# A nanobody against a Planctomycetota glycosyltransferase

The target is a glycosyltransferase from Planctomycetota, possibly a single domain of it.

Target sequence: MRVAHVITRMILGGAQENTLLTCEDLLRIHEDDVLLVTGPPLGPEGSLLERAQAHQVPLAMIPSLRREVHPWHDVVAYRHIRRVIEGFRPDVVHTHSAKAGILGRAAATAAHVPAIATGC

Starting nanobody, numbered sequentially like the target: QVQLVESGGGLVQAGGSLRLSCAASESLFDAYAMGWFRQAPGPEREFVATIEWGTGSPYYRNSVKGRFTISRDNAKNTVYLQMNNMKPEDTAVYYCAANEFFIYFYDFGYEYWGQGTQVTVSS

Computed backbone of the complex, before any changes:
Amino acid sequence: MRVAHVITRMILGGAQENTLLTCEDLLRIHEDDVLLVTGPPLGPEGSLLERAQAHQVPLAMIPSLRREVHPWHDVVAYRHIRRVIEGFRPDVVHTHSAKAGILGRAAATAAHVPAIATGC
Amino acid sequence: QVQLVESGGGLVQAGGSLRLSCAASESLFDAYAMGWFRQAPGPEREFVATIEWGTGSPYYRNSVKGRFTISRDNAKNTVYLQMNNMKPEDTAVYYCAANEFFIYFYDFGYEYWGQGTQVTVSS
Repeated sequence: MRVAHVITRMILGGAQENTLLTCEDLLRIHEDDVLLVTGPPLGPEGSLLERAQAHQVPLAMIPSLRREVHPWHDVVAYRHIRRVIEGFRPDVVHTHSAKAGILGRAAATAAHVPAIATGC
Repeated sequence: QVQLVESGGGLVQAGGSLRLSCAASESLFDAYAMGWFRQAPGPEREFVATIEWGTGSPYYRNSVKGRFTISRDNAKNTVYLQMNNMKPEDTAVYYCAANEFFIYFYDFGYEYWGQGTQVTVSS
């Protein structure tokens, strides 16, 4: 099974660590293909990128995927999310957080992804 | 539009070393990724290594960790792959790739590709 997770930021935090753990388990236990799609870890919190590398979690870092609403950045983020989803061809897209939820669901719908799941 | 030119491929004996270079035609922004993929005879191109341009942070396929090192020279817009302790299974066409945002592991998101350079490891 091919699963893409779309989240706005991979900063140190419980929800982000749970998302990363899920990706690690899908890779290790189920031998599933995974893709983590995220924006930059802006702000004072640390980053989970070193952990993703250590566990070989495939990821795309989209600079324009940010919490702030910006029409140009949001159009670019949508196009980049859609491009990686179309290339990955997931069976499921799981979106996390508000911005990633809006842009990720739109991109997954446009890419004809069979299943779209949301987390809050 | 970014053009990529690979060099440094060739024939090497098992256990030997080879260094690949890939020059980009223009300066890259910090968010760019550059990396190396390889294709042996067979259907799929596989990830070898990638580097985040701004930080210089390297990422590797597990089978090459400890043997291969990716690095970059910002002034020359060039990425290098130092390949040590080479094995016959490293034989492939090596492709340089670049993208305006970082992607680890998968090739489908890389926008720019080099022509490929043959690397052959004799036993």

All structures and binding outcomes here come from computed predictions, not measurements.

## The CDR3 loop

Following Ile103→Pro, Tyr104→Leu and Tyr106→Asn, the target is predicted to be bound far worse than by the starting design, our template. No reliable pose emerges. In the template, Ile103 touches target Ala60, Tyr104 pairs its backbone with target Leu59, and Tyr106 lies against target Leu35, Pro58 and Phe88. Proline could distort this strand-like pairing, but the mutations cannot be judged separately.

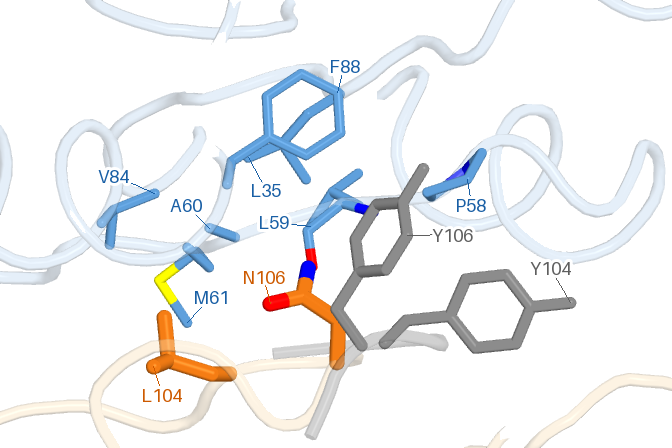
Tyr106→Asn and Tyr104→Leu near target Leu35, Pro58 and Leu59, with old side chains gray, new ones orange and target residues blue. These views use one predicted model apiece and draw its polar contacts as dashes; the description keeps to bonds found in a majority of the models.

After Glu100→Gly and Gly109→Ala, the binder is expected to hold on far more loosely than the template, and its placement becomes uncertain. Glu100 hydrogen-bonds to target His80 and forms a salt bridge with target Arg83, which Gly109 only grazes. Glycine offers neither of those interactions and may also loosen the loop.

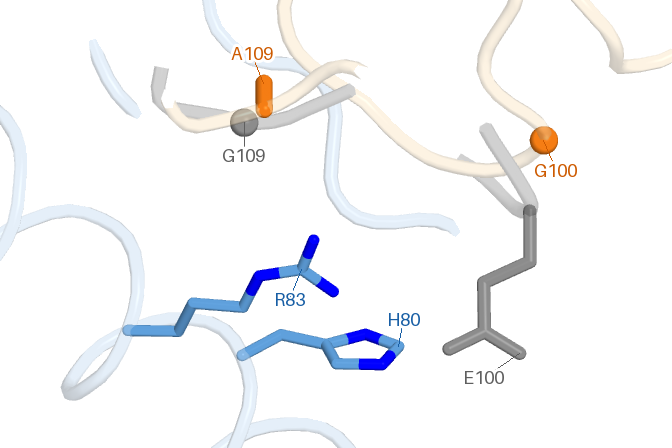
Glu100→Gly and Gly109→Ala beside target His80 and Arg83.

Glu100→Ile, Phe101→Tyr and Ile103→Arg together seem highly unfavorable to predicted binding, leaving no trustworthy pose. The Glu100 carboxylate is lost again, and arginine brings charge to a nonpolar contact with target Ala60. Phe101, which sits among target Met61, Ile62, Pro63, His80, Arg83 and Val84, gains a hydroxyl. Any of these could contribute.

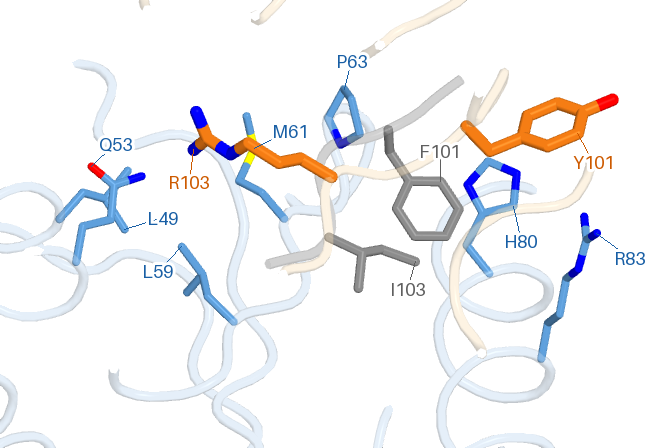
Phe101→Tyr and Ile103→Arg with target Leu59, Met61, His80 and Arg83.

Once Phe101→Ser and Phe108→Gln are introduced, the binder becomes far weaker in the prediction, with no settled pose. Phe108 covers target Leu35, Val84, Gly87 and Phe88. Replacing both rings with polar groups probably leaves their largely hydrophobic patches poorly covered.

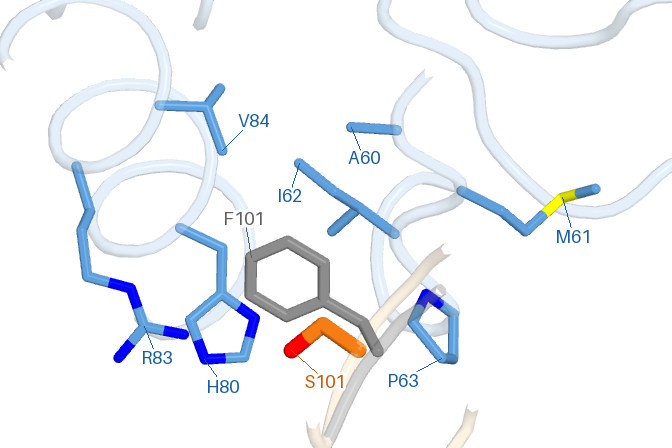
Phe101→Ser, laid onto the template's pose, near target Ile62, His80 and Val84.

## CDR2 and the aromatic residues of CDR3

Incorporating Pro58→Ser, Tyr59→Phe and Phe101→Tyr leaves predicted affinity about the same, so the template stays. Binder position 58 makes no steady contact either way, and Phe59 rests on target Gln53 as tyrosine did. Tyr101 keeps target Ile62, His80, Arg83 and Val84 but loses Met61 and Pro63, while binder Asn99 loses its hydrogen bond to target Arg83. The site apparently accommodates either ring.

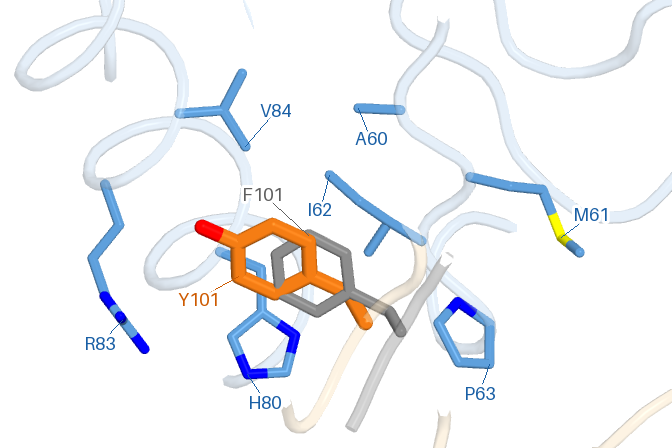
Phe101→Tyr among target Met61, Ile62, His80, Arg83 and Val84.

Predicted affinity after Tyr59→His and Phe102→Leu stands above that of the template, and this mutant replaces it. His59 adds a hydrogen bond to target Gln53. Leu102 keeps its backbone bond and packing with target Met61 but gives up target Leu59, which binder Tyr104 now touches. Either the new bond or the repacking could explain the gain.

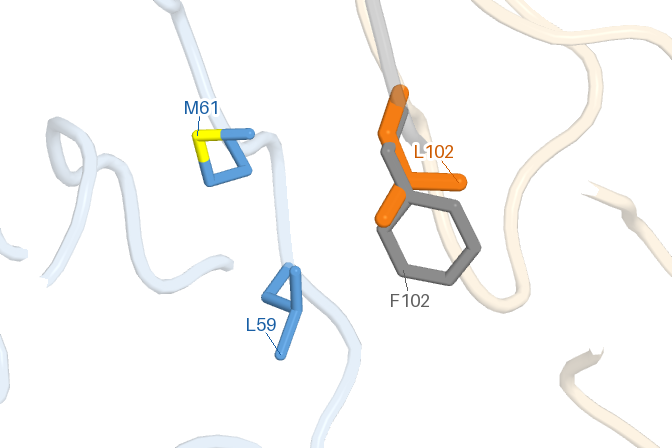
Phe102→Leu beside target Leu59 and Met61.

Following Pro58→Leu, Leu102→Ile and Phe108→Tyr, the target is predicted to be bound worse than by the template. Binder Leu58 makes no steady contact. Ile102 keeps the backbone bond to target Met61 but no longer packs against it, and Tyr108 retains target Gly87 and Phe88 while losing Leu35 and Val84. New hydrogen bonds from binder Tyr60 and Asn62 to target Gln56 apparently do not compensate.

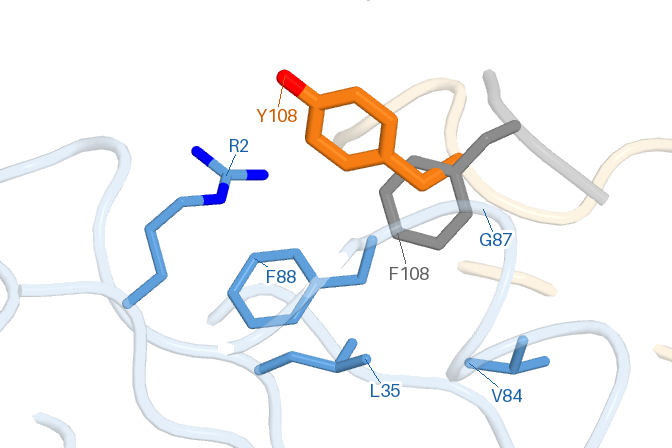
Phe108→Tyr with target Leu35, Val84, Gly87 and Phe88.

After Phe101→Val and Tyr106→Phe, the modelled grip is far looser than the template's, and no pose is dependable. Valine is probably too short to span target Ile62, His80, Arg83 and Val84. Phenylalanine also lacks the hydroxyl with which Tyr106 can bond to the backbone of target Val34.

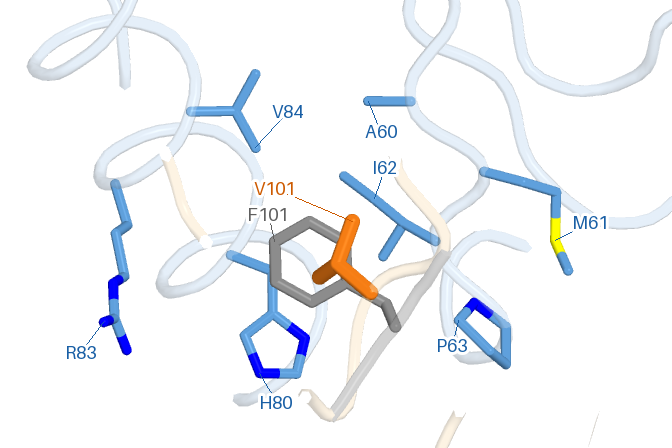
Phe101→Val near target Ile62, His80, Arg83 and Val84.

## The flanks of CDR3

Tyr32→Asn, Phe108→Leu and Gly109→Asp, placed in the template, seem very unfavorable to computed binding. Binder Tyr32 has no steady target contact, though it could support the loops. Leucine offers target Phe88 less surface than a ring, and aspartate may restrict a backbone that glycine leaves free. With no credible pose, these remain guesses.

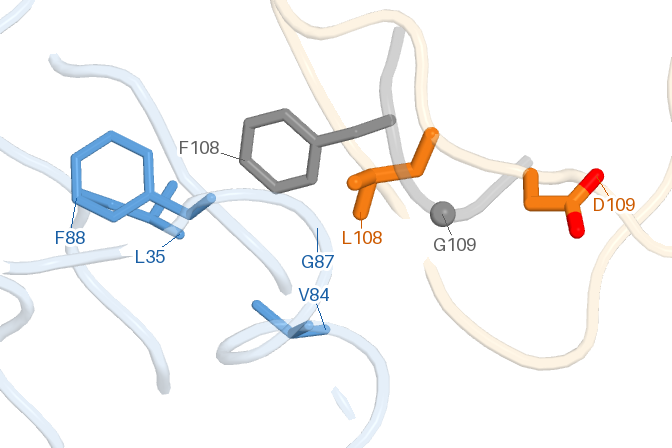
Phe108→Leu and Gly109→Asp near target Leu35, Val84 and Phe88.

Once Ile103→Phe and Phe108→Tyr are introduced, the binder is predicted to be far weaker and cannot be placed with confidence. Ile103 only brushes target Leu59, Ala60 and Val84, yet a ring may not fit there. Tyr108 has already appeared in an intact complex, which points suspicion toward Phe103.

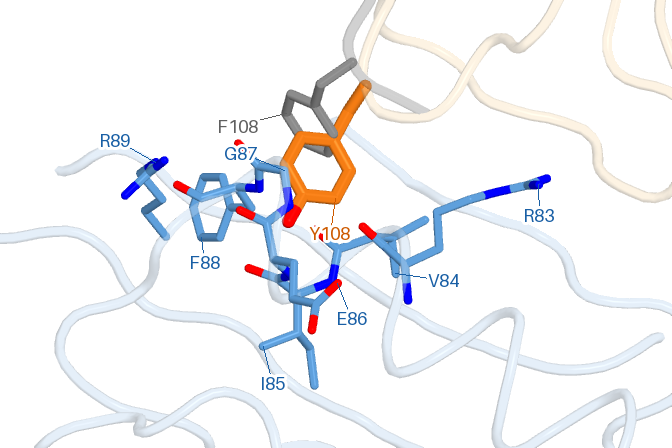
Phe108→Tyr, laid onto the template's pose, beside target Val84, Gly87 and Phe88.

Incorporating Glu100→Leu and Phe108→Gly sharply reduces predicted affinity and leaves the pose unresolved. Leucine cannot reproduce the side-chain hydrogen bond to target His80, and glycine leaves nothing to cover target Gly87 and Phe88.

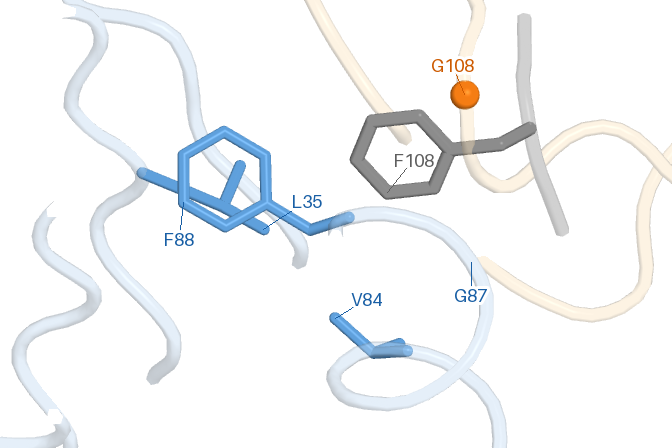
Phe108→Gly opposite target Leu35, Val84, Gly87 and Phe88.

Computed affinity after Asn99→Gln and Glu100→Gly stands far below the template's, again without a reliable pose. Asn99 and Glu100 hydrogen-bond to target Arg83 and His80, respectively. Glutamine keeps the amide but changes its reach. Every mutant lacking Glu100 has fared badly, though each carries other mutations too.

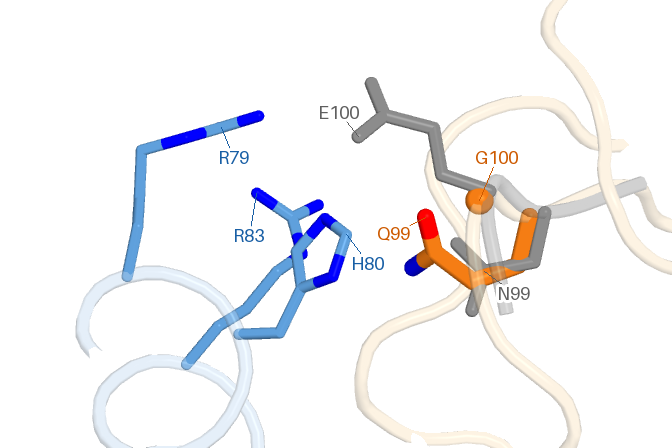
Glu100→Gly and Asn99→Gln near target Arg79, His80 and Arg83.

Following Pro58→Leu, Asn99→Trp and Phe101→Leu, predicted binding is far worse than the template's, with no convincing pose. Binder Pro58 merely skims target Gln53. The likelier causes are a bulky tryptophan replacing the small partner of target Arg83, and the loss of the ring against target His80 and Val84.

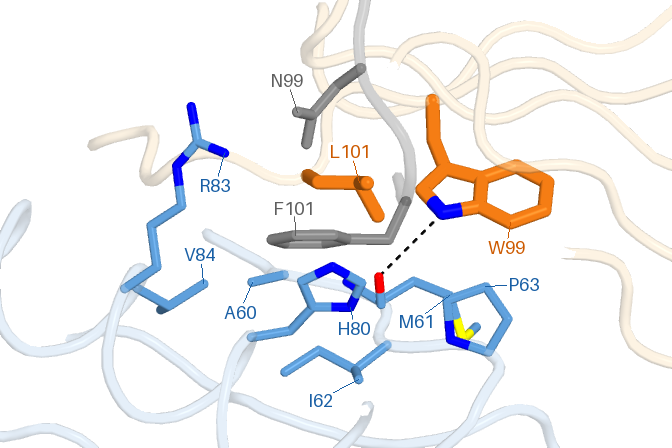
Phe101→Leu and Asn99→Trp near target His80, Arg83 and Val84.

## The target surface around Pro58 and Asp33

After Tyr104→Leu, Tyr106→Arg and Phe108→Tyr, the binder is predicted to hold on more tightly, and this mutant becomes the template. Arg106 trades the hydrogen bond to target Val34 and packing on Leu35 and Phe88 for a salt bridge with target Asp33, while still lying on target Pro58. Leu104 touches less than tyrosine did but keeps the backbone bond to target Leu59. Tyr108 covers target Leu35, Gly87 and Phe88, and binder Tyr60 and Asn62 gain bonds to target Gln56. The salt bridge is a plausible source of the gain, though untested alone. Leu104 and Tyr108 both appeared in poorer mutants, so a combination's result need not apply to each member.

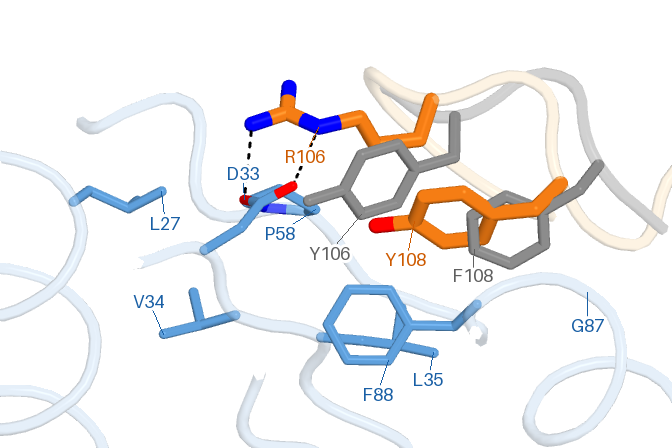
Phe108→Tyr and Tyr106→Arg with target Asp33, Leu35, Pro58 and Phe88.

Leu104→Asp with Arg106→His seems strongly unfavorable to predicted binding, and no pose is secure. Aspartate puts a charge against hydrophobic target Leu59. Histidine, shorter and mostly neutral, is unlikely to preserve the salt bridge to target Asp33.

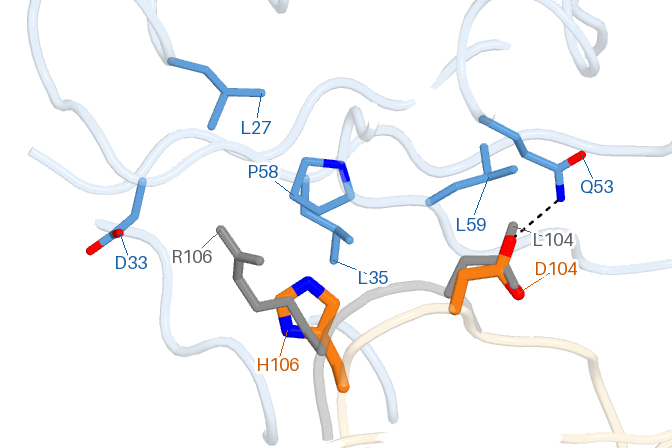
Leu104→Asp and Arg106→His near target Asp33, Pro58 and Leu59.

Once Leu104→Trp and Arg106→Phe are introduced, the modelled binder becomes far weaker, although it still docks. Trp104 adds packing on target Ala52 and Pro58 and a hydrogen bond to the target's Val57 backbone. Phe106 touches target Leu35 and Pro58 but cannot form the salt bridge, and binder Phe101, Ile103 and Tyr108 each lose some packing. Extra contact at one position apparently fails to repay these losses.

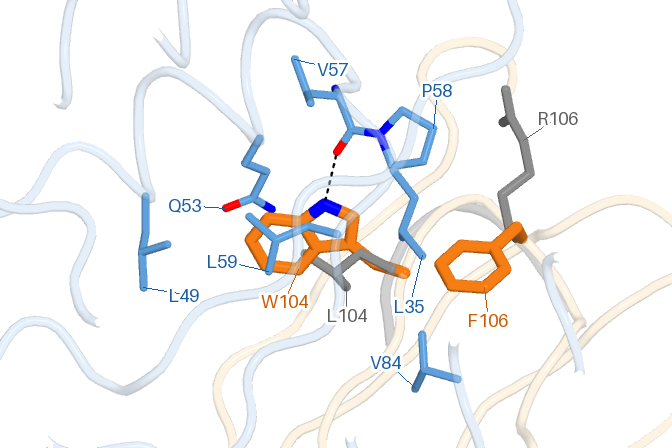
Leu104→Trp and Arg106→Phe with target Leu35, Val57, Pro58 and Leu59.

Incorporating Leu102→Glu, Leu104→Asn and Phe105→Asn reduces predicted affinity. The backbone bonds to target Met61 and Leu59 survive, but Asn104 loses leucine's packing. Phe105 spreads over target Gln53, Gln56, Val57 and Pro58, whereas Asn105 only packs on Gln56 and bonds to the Val57 backbone. Binder Arg106 also shifts from target Asp33 to Asp32. Backbone pairing seems to need hydrophobic cover around it.

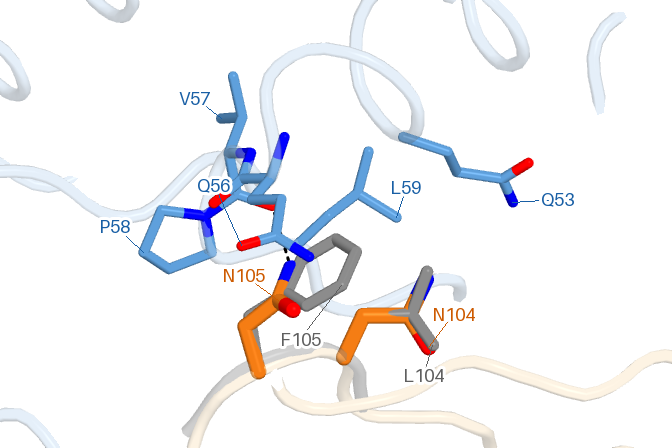
Phe105→Asn and Leu104→Asn beside target Gln56, Val57, Pro58 and Leu59.

## CDR2 and the target helix around Leu49

Predicted affinity after Ala31→Glu, His59→Tyr and Asp107→Pro stands above that of the template, and all are carried forward. Binder Glu31, like alanine, scarcely reaches target Pro63. Where His59 grazed target Gln53, the restored Tyr59 packs on target Leu49, joined by binder Leu102. Position 107 makes no steady contact, but proline may stiffen CDR3. Meanwhile, binder Glu52 comes close to the like-charged target Glu45, and Ile103, Leu104 and Tyr108 lose some packing, so the contacts only partly explain the gain.

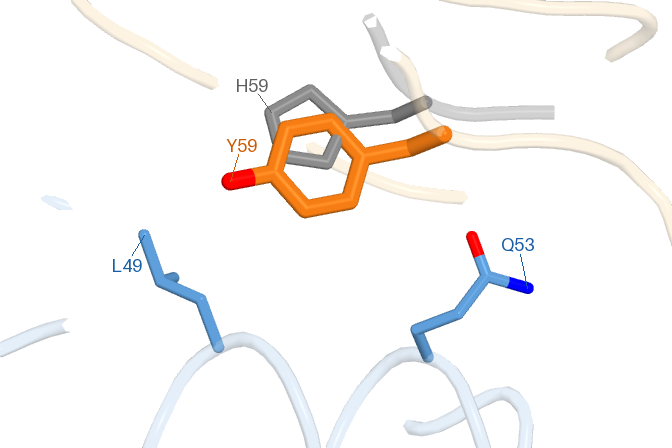
His59→Tyr beside target Leu49 and Gln53.

## The whole interface

That mutant is the best overall, predicted to bind far better than the starting design and with a confidently modelled interface. It differs from the start by Ala31→Glu, Phe102→Leu, Tyr104→Leu, Tyr106→Arg, Asp107→Pro and Phe108→Tyr.

Final sequence: QVQLVESGGGLVQAGGSLRLSCAASESLFDEYAMGWFRQAPGPEREFVATIEWGTGSPYYRNSVKGRFTISRDNAKNTVYLQMNNMKPEDTAVYYCAANEFLILFRPYGYEYWGQGTQVTVSS

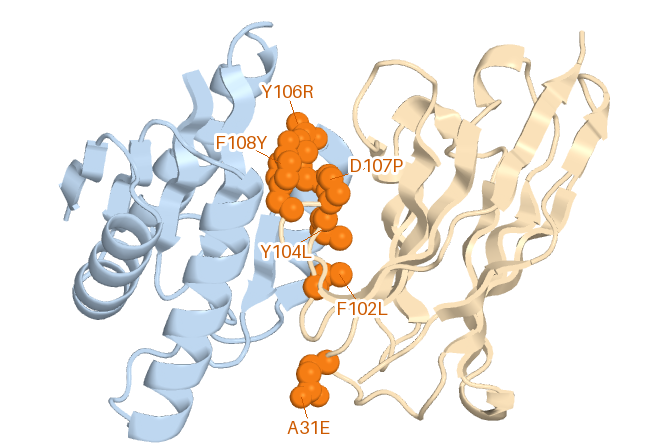
The final complex, with the target pale blue, the binder pale orange and side chains that differ from the start as orange spheres.

The predictions favor a CDR3 that pairs with the target's strand, using the backbones of binder positions 102 and 104 against target Met61 and Leu59. Leucine suits both positions, with Ile103 between them. Aromatic residues surround this pairing: Phe101 against target Ile62, His80 and Val84, Phe105 over target Gln53 and Pro58, and tyrosine or phenylalanine at 108 over target Gly87 and Phe88.

At the edges, they favor matched polar partners: binder Arg106 for target Asp33, Glu100 for target His80, and Asn99 and Glu111 for target Arg83. Outside CDR3, binder Tyr59 covers target Leu49, while Tyr60 and Asn62 bond to target Gln56.

They disfavor combinations that remove the rings at binder positions 101, 105 or 108, discard Glu100 or Ile103, put polar side chains at 102 and 104, or give up the Arg106 salt bridge. Because mutations always came in groups, each single-position preference remains an inference.